# Side-chain swaps in a nanobody against a phage tail assembly protein

The surface covered by the nanobody, on a phage tail assembly protein from Desulfovibrionaceae, combined helices bearing acidic and aliphatic side chains with loops and strands bearing basic and nonpolar ones.

Target sequence: MRRTTTIILDNPLRVGGADVSELEMKEPTMAEEEDSMALAVDMGRGNVPLTNEMCMYSLLCRVPYEAIRTMTSADYEKLRRAYNGFVRPIGRAASRRNSGTPPKNSASCAGASSGSGASPAGEEAN

Starting nanobody: QVQLQESGGGLVQPGGSLRLSCAASGTPIAILSLGWYRQAPGKERELVASIRVGGRTKYAESVEGRFTISRDNVKNTLYLQMNSLKPEDTAMYYCRDDFDDSWGQGTQVTVSS

Predicted structure:
């Protein structure tokens, strides 16, 4: 069974002549990960990261790509958070701890400051 | 939730052709990954052909070269063009939405002399 997440929009989307204020995003499998890239390539924008993201959310929420394009940035960020909740099941706790996180250099050089993520009192068994 | 309705089945002689239709409602077909399955009496359902969102198609070996899957975004309809039909193609044919695991009711194809 795939998990689902409901997203409440501040600004309704116009889909098929109706206003939609609530979207349901279904957890992707690798099939949808692949399909979103294929859709972006078919649009001639396979090398555009944002287009690939929007194609993914179009597929997972079952709304047209053009409707996604009409979203405010704030509502769009809600989709991004919902998606990240599926692909990072433990990351919610880490995300809260990571406000101000250092991953500016993902190269894992000796300069990585993992100490800033060192276990505060909130480290429950994790 | 997408709703799927198959049509176009019937009785046809060996070597004949049929075109099956699967009308989708509720969601634009361009963002669906869809497939045709068939089930002969006493057998399990098997994949016949599929088309992914980006347009990539896949066919069962037994139908490759004879069947063509396609879609029409204006009519919101998936098609299966079946040529050079054989008695072994006799089955109930179903349209399926892979993402939601939704099925139509099916349309019967019977190939006999």
């Amino acid at each position: 069974m795939r998990r689902t997440t409901t997203i409440i929009l501040d600004n309704p989307l116009r889909v098929g002549g109706a206003d939609v204020s609530e979207l349901e995003m279904k957890e992707p499998t690798m099939a949808e990960e692949e399909d979103s890239m294929a859709l972006a390539v078919d649009m001639g924008r396979g090398n555009v990261p944002l287009t690939n993201e929007m194609c993914m959310y179009s597929l997972l929420c079952r709304v047209p790509y053009e409707a996604i394009r009409t979203m405010t940035s704030a509502d769009y960020e809600k989709l991004r958070r919902a998606y990240n909740g599926f692909v990072r099941p433990i990351g919610r706790a880490a995300s809260r701890r990571n406000s101000g996180t250092p991953p500016k250099n993902s190269a894992s050089c000796a300069g990585a400051s993992s100490g800033s993520g060192a276990s505060p009192a909130g480290e429950e068994a994790n | 939730q997408v709703q799927l309705q198959e049509s176009g089945g019937g009785l046809v002689q060996p070597g004949g052709s049929l075109r099956l239709s699967c009308a989708a409602s509720g969601t634009p077909i361009a963002i669906l990954s869809l497939g045709w399955y068939r089930q002969a009496p006493g057998k399990e359902r098997e994949l016949v052909a599929s088309i992914r969102v980006g347009g990539r198609t896949k066919y069962a070996e037994s139908v490759e070269g004879r069947f063509t899957i396609s879609r029409d975004n204006v009519k919101n309809t998936l098609y299966l063009q079946m040529n050079s039909l054989k008695p072994e193609d006799t089955a109930m044919y179903y349209c399926r939405d892979d993402f939601d695991d939704s099925w139509g009711q099916g349309t019967q194809v019977t190939v006999s002399s």

Numbering is sequential along each chain and follows no antibody scheme. Initially, the binder's CDR1 lay against target Leu59 and Arg62 to Pro64, CDR2 met the helix around target Asp35, and CDR3 reached target Arg2, Lys26 and Arg62. A script made each candidate from the incumbent, the best design so far. All structures and binding outcomes were computed predictions, not experimental measurements.

## Thr27Asp + Gly54Ile

Predicted affinity was much lower with Thr27Asp + Gly54Ile. Binder Thr27 had rested against target Arg62, while Gly54 grazed target Ala38 and Asp42. Isoleucine may have crowded that helix, but the candidate could not be placed reliably, and neither swap was isolated.

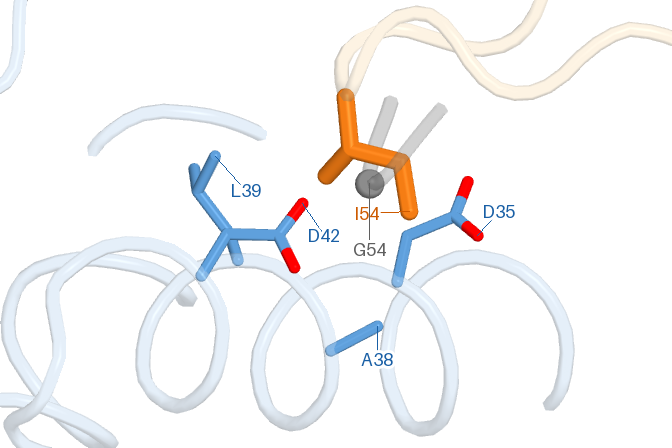
Gly54Ile beside target Asp35, Ala38, Leu39 and Asp42, with the old side chain gray, the new one orange and target residues blue. These views use one predicted model apiece and draw its polar contacts as dashes; only those that persist from model to model count as bonds in the text.

## Asp97Phe

Asp97Phe was predicted to destabilize the complex greatly. It removed the binder carboxylate that paired with target Arg62, and no dependable pose emerged. The lost charge, the added bulk or both may have been responsible.

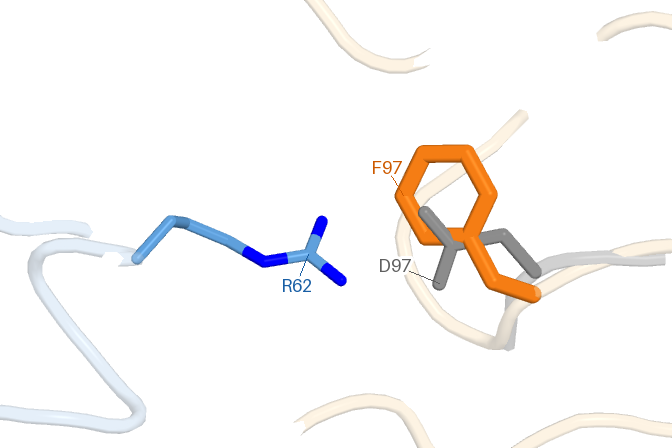
Asp97Phe near target Arg62, with the candidate laid onto the incumbent's pose.

## Val53Pro + Gly54Ala + Phe99Tyr

The candidate carrying Val53Pro + Gly54Ala + Phe99Tyr was predicted to bind more tightly and became the incumbent. Binder Pro53 kept valine's contacts with target Asp35, Leu39 and Leu59, and Ala54 settled against target Ala38. Binder Tyr99 preserved the ring's packing and added hydrogen bonds to the target backbone at Lys26 and Leu60, although binder Ser33 lost its bond to target Asp35. A stiffer CDR2 and the new hydroxyl could both have contributed.

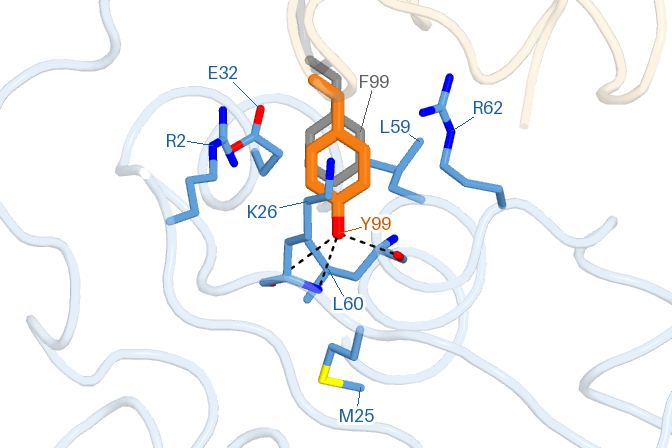
Phe99Tyr among target Arg2, Lys26, Glu32, Leu60 and Arg62.

## Pro28Phe + Ile31Leu

Pro28Phe + Ile31Leu had a positive predicted effect and was carried forward. Binder Pro28 had touched only target Pro64, whereas phenylalanine also reached Val15 and Gly16, plausibly burying more nonpolar surface. Binder Leu31 retained isoleucine's contacts with target Leu59, Arg62 and Val63.

Elsewhere, target Arg62 gained contact with binder Leu32 but lost its packing with Thr27 and its salt bridge with Asp97. Binder Tyr99 reached target Ala31, and binder Asp100 paired with target Arg2.

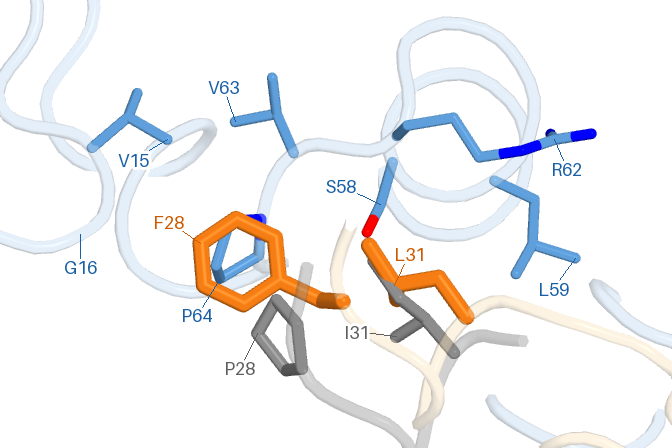
Pro28Phe and Ile31Leu with target Val15, Gly16, Leu59, Arg62, Val63 and Pro64.

## Pro53Leu + Tyr99Arg

Pro53Leu + Tyr99Arg was predicted to be very harmful. In the incumbent, binder Pro53 sat against the target helices, and Tyr99 now lay on target Ala31, Glu32 and Asp35, hydrogen bonding to the last. The candidate's placement was uncertain; leucine may have been too large, or arginine repelled by nearby target arginines.

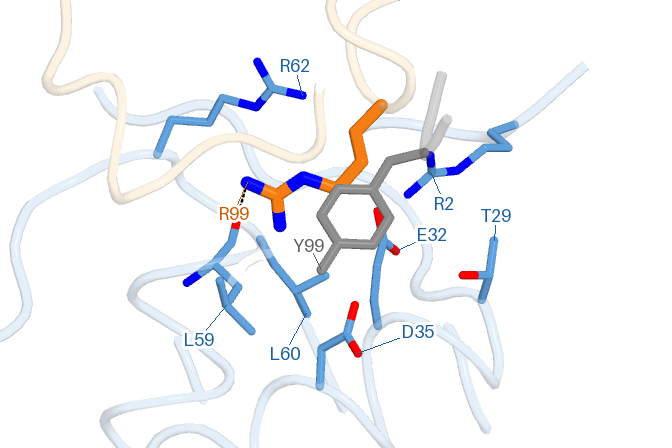
Tyr99Arg near target Arg2, Glu32, Asp35 and Arg62.

## Leu31Ala + Tyr99Lys

With Leu31Ala + Tyr99Lys, the nanobody was predicted to bind far more weakly. No reliable arrangement was found. Alanine presumably could not match leucine's reach to target Leu59 and Val63, while lysine replaced a broad ring with a flexible, charged chain.

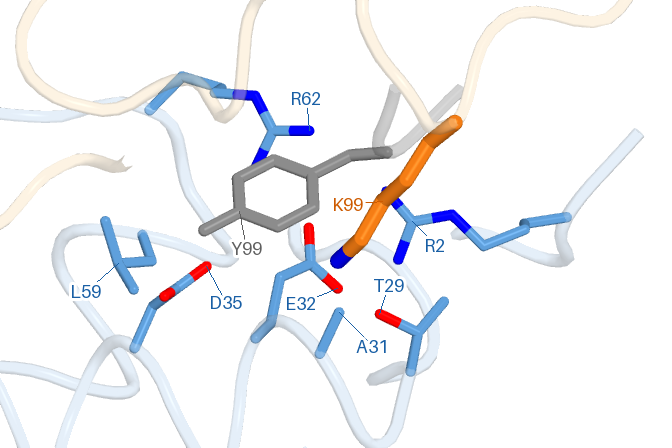
Tyr99Lys laid onto the incumbent's pose, near target Ala31, Glu32, Asp35 and Arg62.

## Thr27Ile + Asp97Glu + Tyr99Glu

The predicted effect of Thr27Ile + Asp97Glu + Tyr99Glu was strongly negative. Binder Ile27 packed against target Arg62, and Glu97 formed a salt bridge with it. Binder Glu99 paired with target Arg2 but approached the like-charged target Glu32, and binder Asp100 lost its own bridge to Arg2. Repulsion and the missing ring may have outweighed the new pairs.

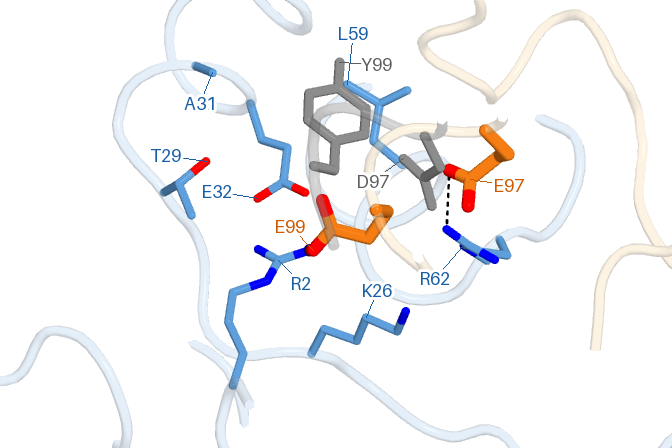
Asp97Glu and Tyr99Glu among target Arg2, Lys26, Glu32 and Arg62.

## Phe28Pro + Ala54Gly + Tyr99Phe

Phe28Pro + Ala54Gly + Tyr99Phe, restoring three starting residues, gave much lower predicted affinity. Binder Pro28 only brushed target Pro64, Gly54 scarcely met target Ala38 and Leu39, and Phe99 resumed its original contacts without tyrosine's hydrogen bond. Salt bridges returned from binder Arg56 to target Glu34 and from binder Asp97 to target Arg62, but apparently could not compensate.

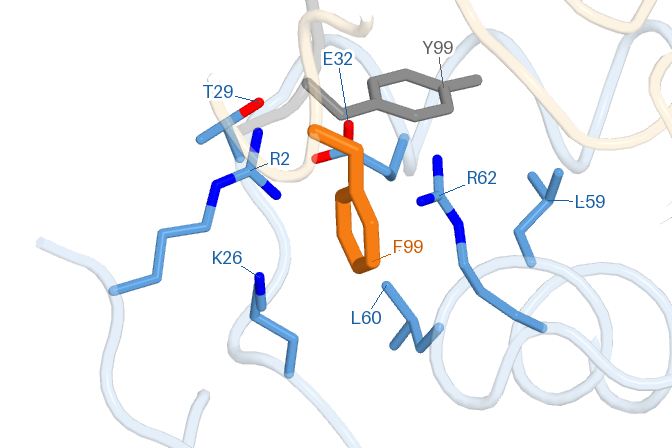
Tyr99Phe with target Arg2, Lys26, Glu32, Leu60 and Arg62.

## Phe28Met

Phe28Met was predicted to destabilize the complex. Methionine held on to target Pro64 but gave up Val15 and Gly16, while binder Arg52 gained packing against target Asp35. This lone swap suggested that a flat ring spanned the patch better than a flexible nonpolar chain.

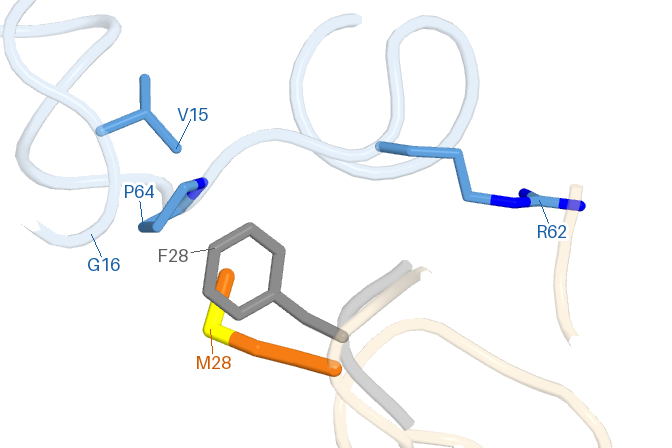
Phe28Met beside target Val15, Gly16 and Pro64.

## Phe28Trp + Leu31Ile + Tyr99Val

Far weaker binding was predicted for Phe28Trp + Leu31Ile + Tyr99Val. Without a trustworthy pose, contacts could not explain the result. Valine lacks the ring and hydroxyl that had engaged target Asp35, making it one plausible cause.

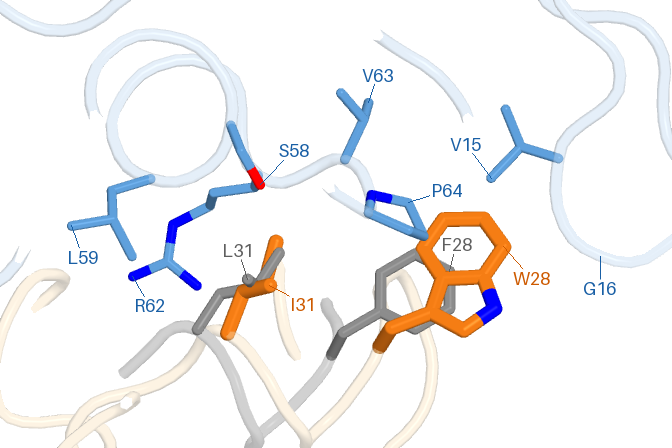
Phe28Trp and Leu31Ile near target Val15, Leu59, Arg62, Val63 and Pro64.

## Phe28Leu + Pro53Lys

Phe28Leu + Pro53Lys had a large negative predicted effect. The binding geometry was unresolved. Leucine may have covered less of the patch around target Val15, and lysine would have brought length and charge toward target Leu39 and Leu59.

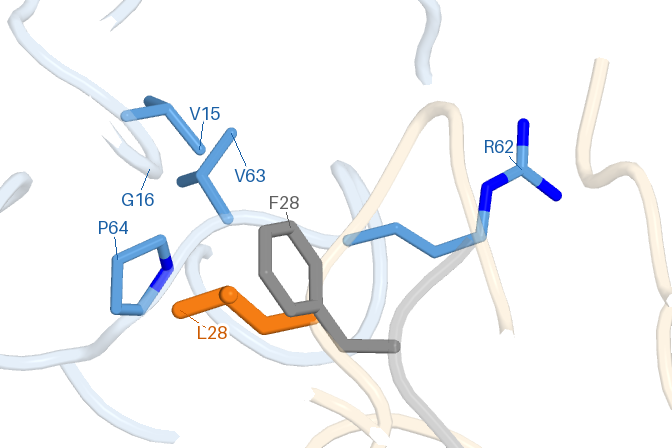
Phe28Leu near target Val15, Gly16 and Pro64.

## Phe28Trp + Asp97Glu

Phe28Trp + Asp97Glu was predicted to be harmless but offered no clear gain, so the incumbent stayed. Tryptophan covered target Val15, Gly16 and Pro64 as phenylalanine had, and neither acid at binder position 97 made a steady contact. Tryptophan alone was therefore unlikely to explain the earlier loss alongside Leu31Ile + Tyr99Val.

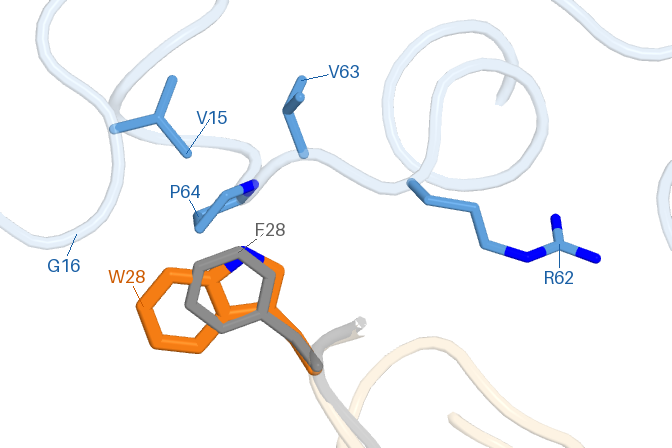
Phe28Trp with target Val15, Gly16 and Pro64.

## Ser33Ala

Predicted affinity was higher with Ser33Ala, which entered the incumbent. Both residues merely skimmed target Asp35, so the contacts did not explain the gain. Serine had already lost its hydrogen bond there, and removing an unpaired hydroxyl may have helped.

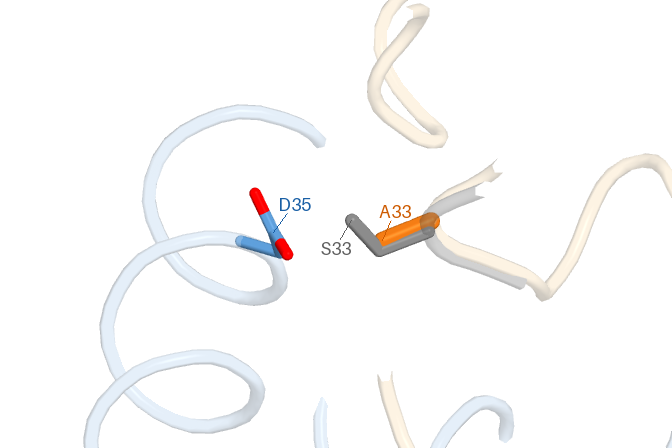
Ser33Ala beside target Asp35.

## Phe28Tyr + Ala54Gly

Phe28Tyr + Ala54Gly was predicted to be harmful. Tyrosine stayed on target Val15 and Pro64, exchanging packing at Gly16 for a backbone hydrogen bond. Glycine gave up alanine's snug contact with target Ala38 and Leu39. Either change could have carried the cost.

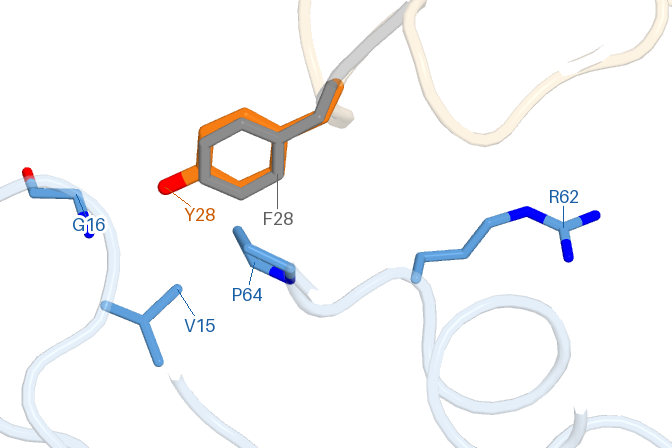
Phe28Tyr beside target Val15, Gly16 and Pro64.

## Ala33Thr + Arg52Lys + Pro53Tyr

Marked destabilization was predicted for Ala33Thr + Arg52Lys + Pro53Tyr. All three binder positions had bordered target Asp35, with Arg52 supplying a salt bridge. No convincing pose remained. Lysine kept the charge, so its shorter reach or crowding by the other swaps may have mattered.

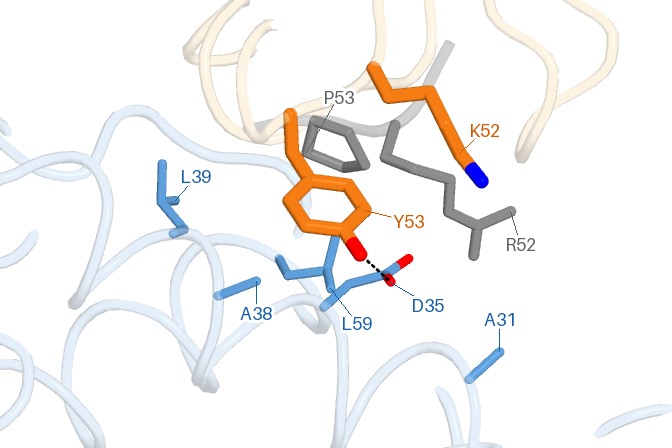
Arg52Lys and Pro53Tyr near target Asp35, Ala38, Leu39 and Leu59.

## Phe28Asn + Ala54Asn + Tyr99Asn

Phe28Asn + Ala54Asn + Tyr99Asn lowered predicted affinity sharply. Binder Asn54 hydrogen bonded to target Asp42, Asn99 bonded to target Arg2 and Glu32, and Asp97 regained target Arg62. However, binder Asn28 hardly reached target Pro64, and Pro53 lost target Leu39. Polar links seemed a poor substitute for packing.

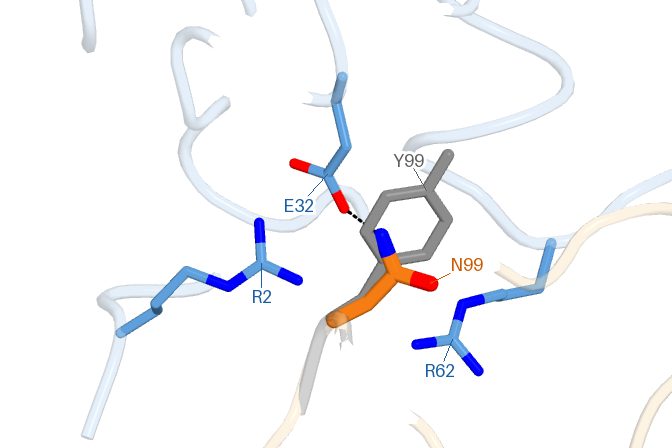
Tyr99Asn near target Arg2, Glu32 and Arg62, with the incumbent laid onto the candidate's pose.

## Pro28Phe + Ile31Leu + Ser33Ala + Val53Pro + Gly54Ala + Phe99Tyr

The best design carried these six swaps. It had a confidently modelled interface and was predicted to bind far more tightly than the starting nanobody.

Final sequence: QVQLQESGGGLVQPGGSLRLSCAASGTFIALLALGWYRQAPGKERELVASIRPAGRTKYAESVEGRFTISRDNVKNTLYLQMNSLKPEDTAMYYCRDDYDDSWGQGTQVTVSS

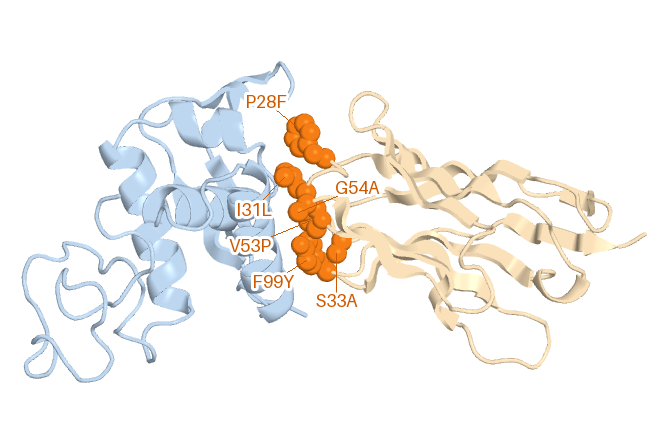
The final complex, with the target pale blue, the binder pale orange and side chains differing from the start as orange spheres.

In the binder's CDR1, the predictions favored phenylalanine at 28, with tryptophan tolerated, spanning target Val15, Gly16 and Pro64. Leucine at 31 covered target Leu59, Arg62 and Val63, and alanine was preferred to serine at 33. In CDR2, the favored arrangement paired Arg52 with target Asp35 and set compact Pro53 and Ala54 against the helix bearing target Ala38 and Leu39. In CDR3, it placed Tyr99 on target Ala31, Glu32 and Asp35, and Asp100 among target Arg2, Lys26 and Arg62. Support for the choices at binder positions 31, 53, 54 and 99 came only from combined swaps.

The predictions disfavored candidates that removed the ring at binder position 28 or 99, enlarged 53, returned 54 to glycine or put phenylalanine at 97. Added salt bridges and hydrogen bonds did not rescue candidates that gave up close packing.